A tyrosine, the only one in the site considered here, sits on a strand of the target, an S-protein homolog from Erythranthe guttata. The binder is a 90-residue minibinder. All structures and outcomes that follow are computed predictions, and none has been measured in an experiment.

Target sequence: MASTHMNNFFYIFVIFFYLVHMIEATSFLRKHHIHIYNELPTNSASLFVYCASKDDVVANQRLNSGEQVSWSFRSNWIGTTLYFCRFRWGSKRCSFDVFRSNWLVTYGIENYLVREDGFYHKDGGDIYGVCYWS

Starting binder sequence: MPTRTLTDDEIDRLRETADELFDPSNEDVDELVGPYDVFRQAGIDIIVLTRRRPDGGDDPTTRVDLDDVRAADDPAAYLAERLAALDARA

Substitutions are always in the binder. Each design is made from, and compared with, the parent sequence, meaning the best one so far.

What does D30->T + V48->T do on strands 1 and 3, given that the starting binder has no reliable placement from which to read contacts? The pair is expected to hurt. The placement stays uncertain, so contacts offer no explanation.

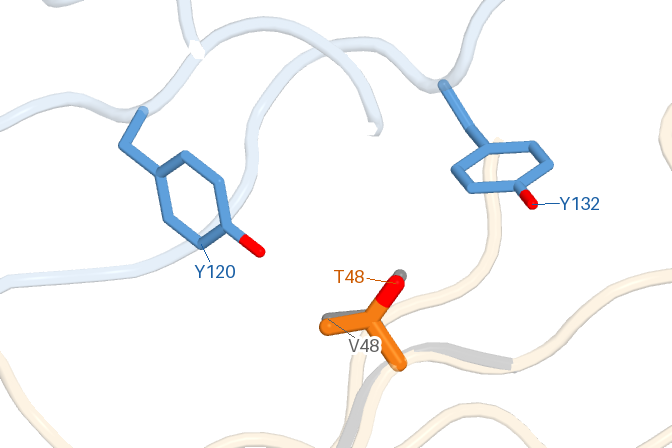
V48->T is shown near target Y120 and Y132 with the binders superposed, the old side chain gray, the new one orange and target residues blue. Dashes in these pictures mark polar contacts in a single prediction; the description keeps to bonds found in a majority of the models.

How does D30->W + D37->W fare, replacing aspartates with unknown partners on strands 1 and 2? It underperforms in silico. Large rings replace negative charges, but without a dependable pose their effect cannot be traced.

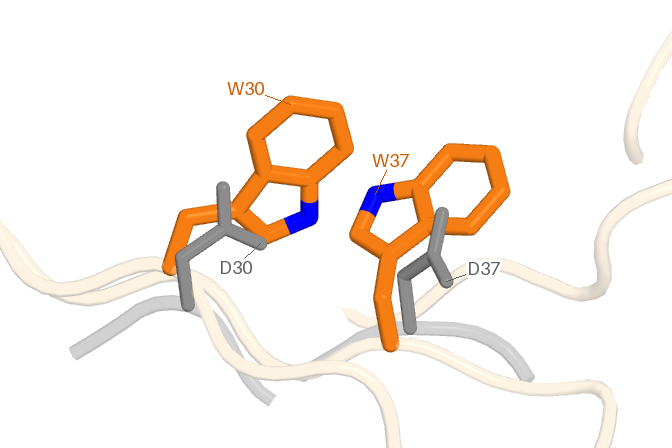
D30->W + D37->W is shown on superposed binders, with no target residue near enough to draw.

What about D59->V, at a loop aspartate whose contacts are likewise unknown? This design comes out behind in the prediction. Losing the charge may matter, though the binder's position remains unresolved.

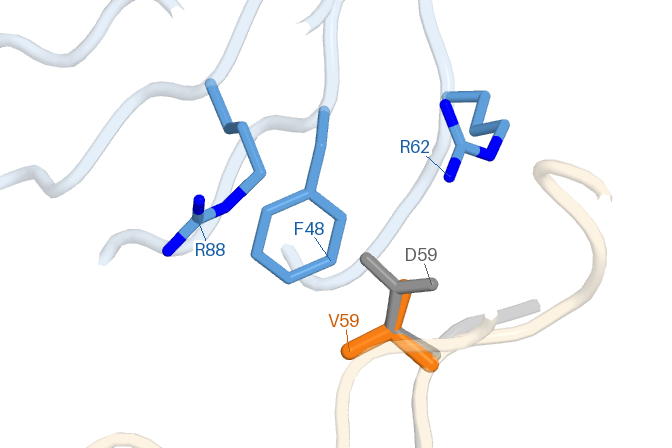
D59->V is shown with target F48, R62 and R88.

How does the calculation treat D37->Q + V48->M, which neutralizes one strand residue and lengthens another, neither with established partners? The pair is disfavored. No trustworthy complex emerges, and the two effects cannot be separated.

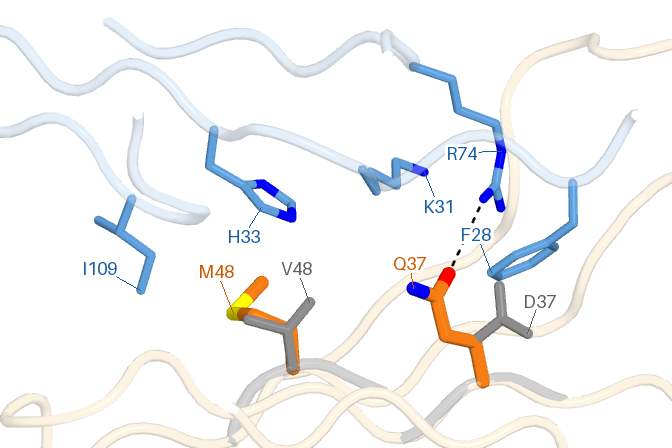
D37->Q + V48->M appears on superposed binders near target F28, K31, H33, R74 and I109.

What follows from R63->A, which shortens a strand 4 arginine with no assigned contacts? It is expected to hurt. The arginine may contribute something, but the uncertain pose cannot show what.

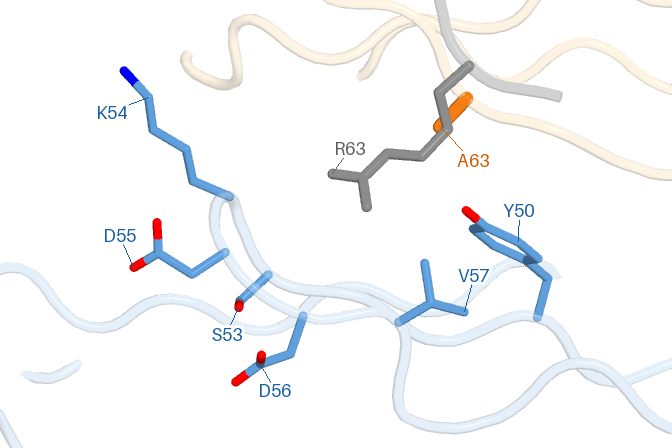
R63->A is shown beside target Y50 and S53 through V57.

Where does D28->N + E31->I stand, removing acids with unknown partners from a loop and strand 1? It comes out far ahead in the prediction and becomes the parent sequence. The binder now has a credible pose, yet its N28 only grazes target S95 and its I31 makes no lasting contact. These contacts do not explain the gain. Reduced negative charge or isoleucine's preference for strands might contribute, and neither substitution can be credited alone.

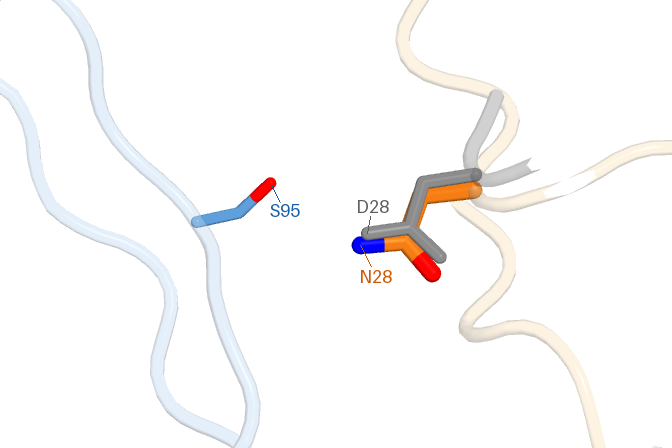
D28->N is shown with target S95.

What happens with L32->S on strand 1, where the leucine rests against target R93? The modelled interface improves, and the serine is kept. It forms a hydrogen bond to target R93, suggesting that a small polar partner suits this arginine better than a hydrocarbon surface does.

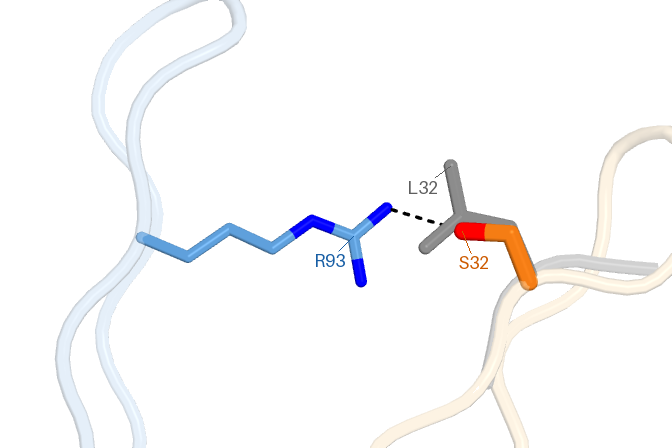
L32->S is shown with target R93.

How does T50->I perform on strand 3, where the threonine just brushes target R86? It outperforms the parent sequence in silico and is carried forward. The isoleucine packs against target F48, while binder T61 gains a hydrogen bond to target N60. A larger nonpolar side chain probably fits the aromatic ring better.

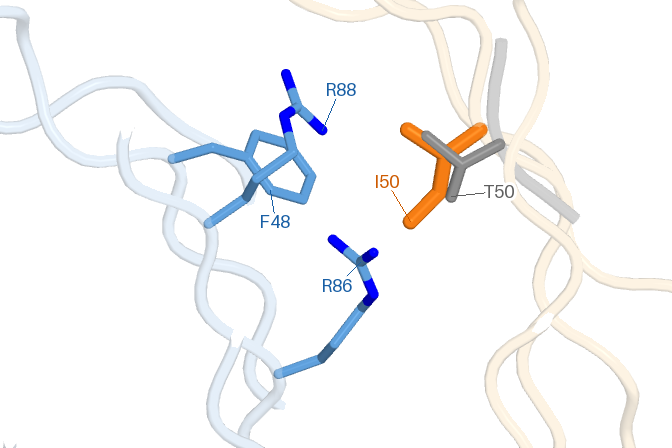
T50->I is shown among target F48, R86 and R88.

What does I50->P do at that same position, now in contact with target F48? The modelled interface deteriorates sharply. Proline keeps no consistent contact with the target. It also lacks the backbone amide hydrogen used in strand pairing, so it may distort the strand as well as give up the packing.

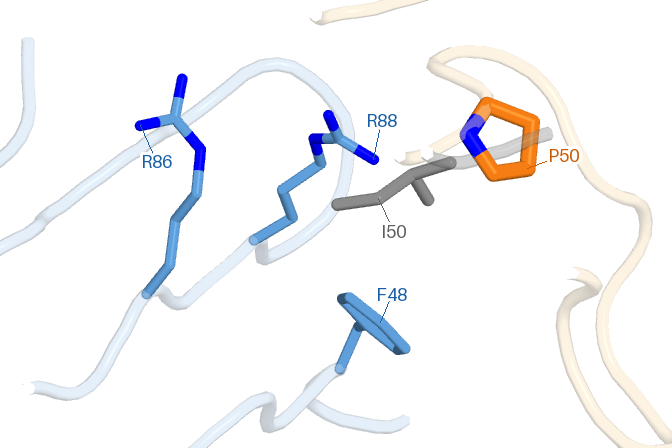
I50->P is shown among target F48, R86 and R88.

What is the effect of D59->K, when the loop aspartate lies against target F48 and forms salt bridges with target R62 and R88? It is strongly disfavored by the calculation. The binder no longer has a reliable pose, plausibly because lysine brings a positive charge toward the arginines. The earlier result with valine also fits a preference for an acid here.

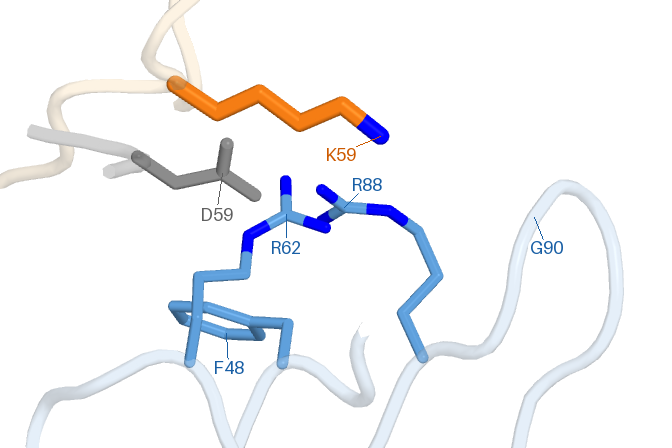
D59->K is overlaid on the parent's pose near target F48, R62, R88 and G90.

How does R63->I compare, given that this strand 4 arginine donates hydrogen bonds to the backbone of target S53 and K54 and leans on target V57? It falls far behind in the prediction. Isoleucine only skims target Y50 and V57. Like the earlier alanine, it is shorter and has no side-chain donors, which probably leaves that stretch of backbone without a partner.

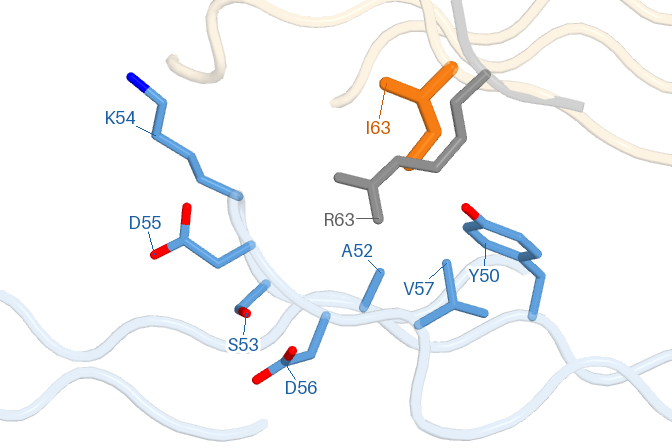
R63->I is shown with target Y50 and A52 through V57.

What comes of D37->L + R53->H, where the strand 2 aspartate forms salt bridges with target R86, R88 and R93 and the loop arginine lightly touches target R62? The design underperforms in silico. Leucine packs against target R88 but cannot pair with its charge, and the histidine makes a backbone hydrogen bond to target R62.

Other contacts shift too. Binder D30 leaves target R93 and packs against target R86, binder F39 trades target S95 for target Y50, and binder Q41 gains a hydrogen bond to target R86. Lost charge pairing is a likely cost, although the leucine is not tested alone.

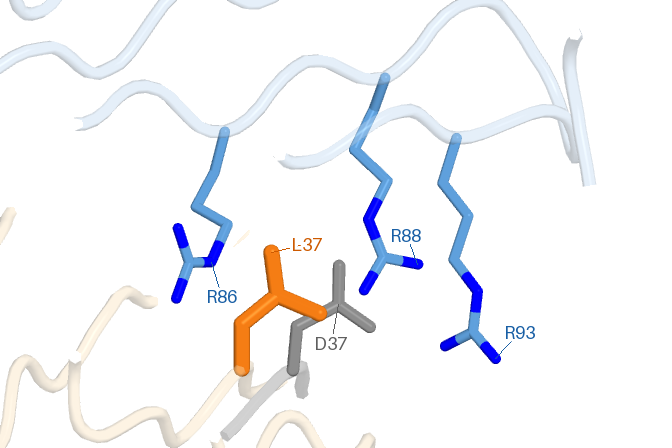
D37->L is shown with target R86, R88 and R93.

How does F39->P + G57->S turn out, when the strand 2 phenylalanine lies on target F84, R86 and S95 and the loop glycine makes a backbone hydrogen bond to target R62? It is expected to hurt badly. The binder's placement becomes uncertain. Proline removes the ring and may disrupt the strand, while serine may restrict the loop, so either could be responsible.

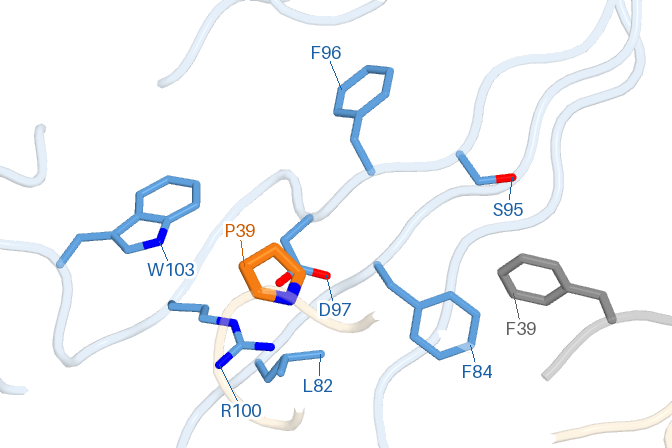
F39->P is overlaid on the parent's pose near target residues including F84, S95, F96 and D97.

And E20->T + F39->H, which changes that same phenylalanine along with a helix 1 glutamate that has no regular target partner? This design underperforms by a wide margin in silico, with no dependable pose. Histidine may be too small and polar to cover the surface around target F84, though an effect of threonine on the helix cannot be excluded.

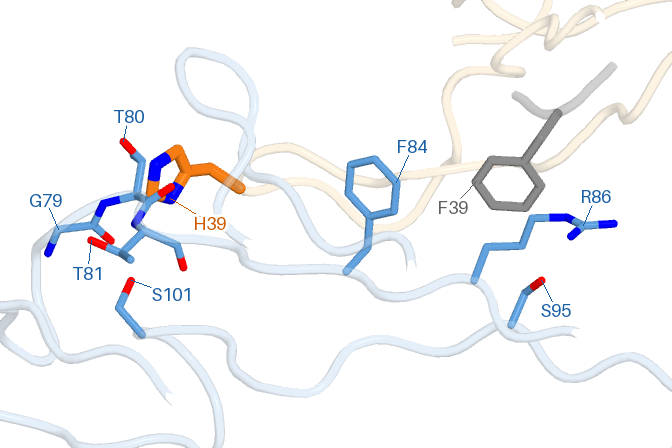
F39->H is overlaid on the parent's pose near target residues including F84, R86 and S95.

What does D30->T + I31->Y do on strand 1, where the aspartate pairs with target R86 and R93 and the isoleucine now grazes target R93? The modelled interface deteriorates greatly. Threonine scarcely reaches target S95, and tyrosine finds no stable partner. Binder D37 also loses its salt bridge to target R88. New contacts from binder V48 to target F84 and from binder R53 to target R88 apparently do not compensate. The missing acid is a plausible cause, but the tyrosine may share the blame.

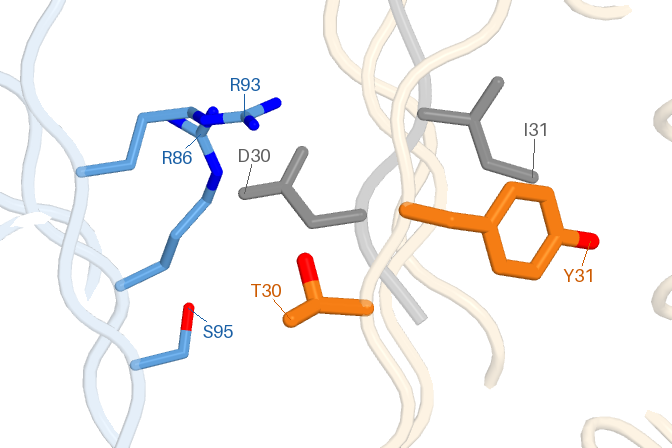
D30->T + I31->Y is shown with target R86, R93 and S95.

How does G56->Y fare, at a loop glycine in glancing contact with target S46 and R62? It comes out about level in the prediction, and the parent sequence stays. The tyrosine merely brushes target R62, so its ring seems to add little to the interface.

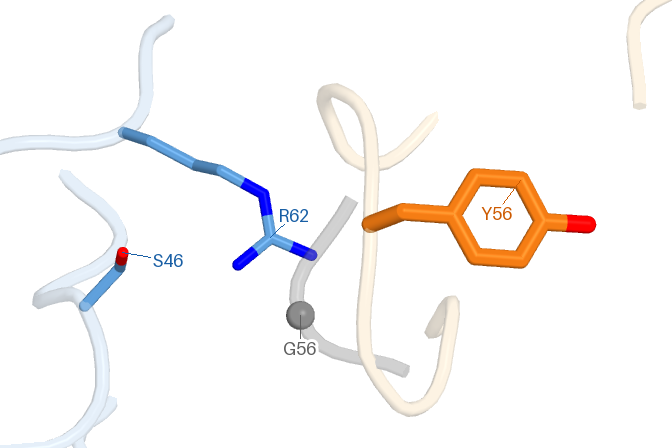
G56->Y is shown with target S46 and R62.

What results from I44->E + R63->Q, when the loop isoleucine rests on target F84 and the arginine reaches target S53, K54 and V57? The pair is disfavored by the calculation. Glutamate still lies against target F84, while glutamine instead packs against and hydrogen bonds to target Y50. Binder D59 loses its salt bridge to target R88, and binder R52 now sits near that arginine instead of target R93. A charge against a nonpolar ring and the lost bonds to the target backbone are both possible costs.

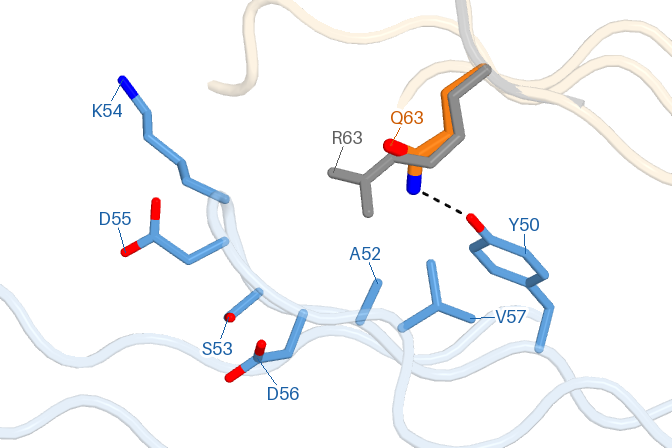
R63->Q is shown with target Y50 and A52 through V57.

Where does V48->I land, adding a carbon to the strand 3 valine that sits against target Y50? It comes out behind in the prediction. Isoleucine touches both Y50 and F84 of the target, and binder R63 gains a hydrogen bond to the backbone of target D56. These added contacts do not explain the result, a reminder that more contact need not mean a better fit.

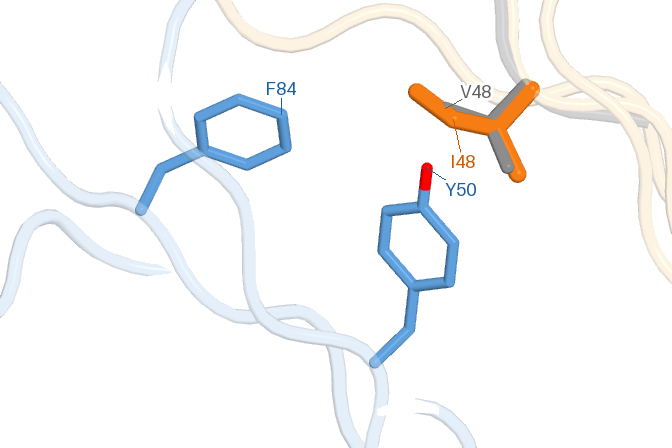
V48->I is shown with target Y50 and F84.

What does F39->W + Q41->Y do, where the phenylalanine covers target F84, R86 and S95 and the loop glutamine touches target F84 and hydrogen bonds to target D97? The design is favored by the calculation, and both substitutions are kept. Tryptophan retains the old packing, extends it to target Y50 and C85, and hydrogen bonds to target S95. Tyrosine lies along target F84, S95, F96 and D97, bonding to both the backbone and side chain of that aspartate.

Large rings with polar groups seem to suit this mixed surface, though neither substitution is isolated. Around target R88, binder S32 gains a hydrogen bond, binder D59 loses a salt bridge, and binder R52 brings its like charge over from target R93.

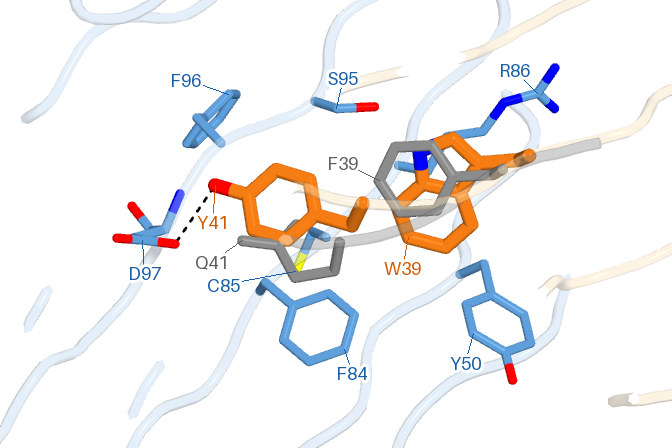
F39->W + Q41->Y is shown with target Y50, F84, C85, R86, S95, F96 and D97.

The best design overall carries D28->N + E31->I + L32->S + F39->W + Q41->Y + T50->I. It far outperforms the starting binder in silico, and its interface is predicted with confidence.

Final binder sequence: MPTRTLTDDEIDRLRETADELFDPSNENVDISVGPYDVWRYAGIDIIVLIRRRPDGGDDPTTRVDLDDVRAADDPAAYLAERLAALDARA

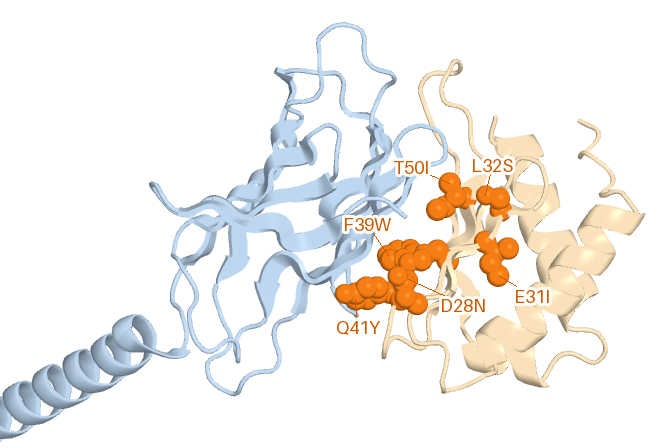
The whole final complex is shown with the target pale blue, the binder pale orange and the side chains that differ from the start as orange spheres.

The predictions favor a binder that meets this target's arginines with acidic and polar groups. Binder D30 and D37 pair with the cluster formed by target R86, R88 and R93, binder S32 adds hydrogen bonds there, and binder D59 pairs with target R62. Placement matters, since the calculation prefers the design lacking the acids at binder positions 28 and 31.

On the aromatic part of the site, the predictions favor binder W39 and Y41 together around target F84, with binder I44 alongside, binder I50 against target F48 and binder V48 against target Y50. Binder position 63 does best with arginine, a long hydrogen bond donor that reaches the target backbone at K54.

The calculations argue against proline at binder strand positions 39 and 50, a neutral or positive residue at 59, a shorter side chain at 63 and extra bulk at 48. They also disfavor designs that remove the binder's acids at 30 or 37 or put histidine at 39, although that evidence, like the evidence on proline at 39, comes only from paired substitutions.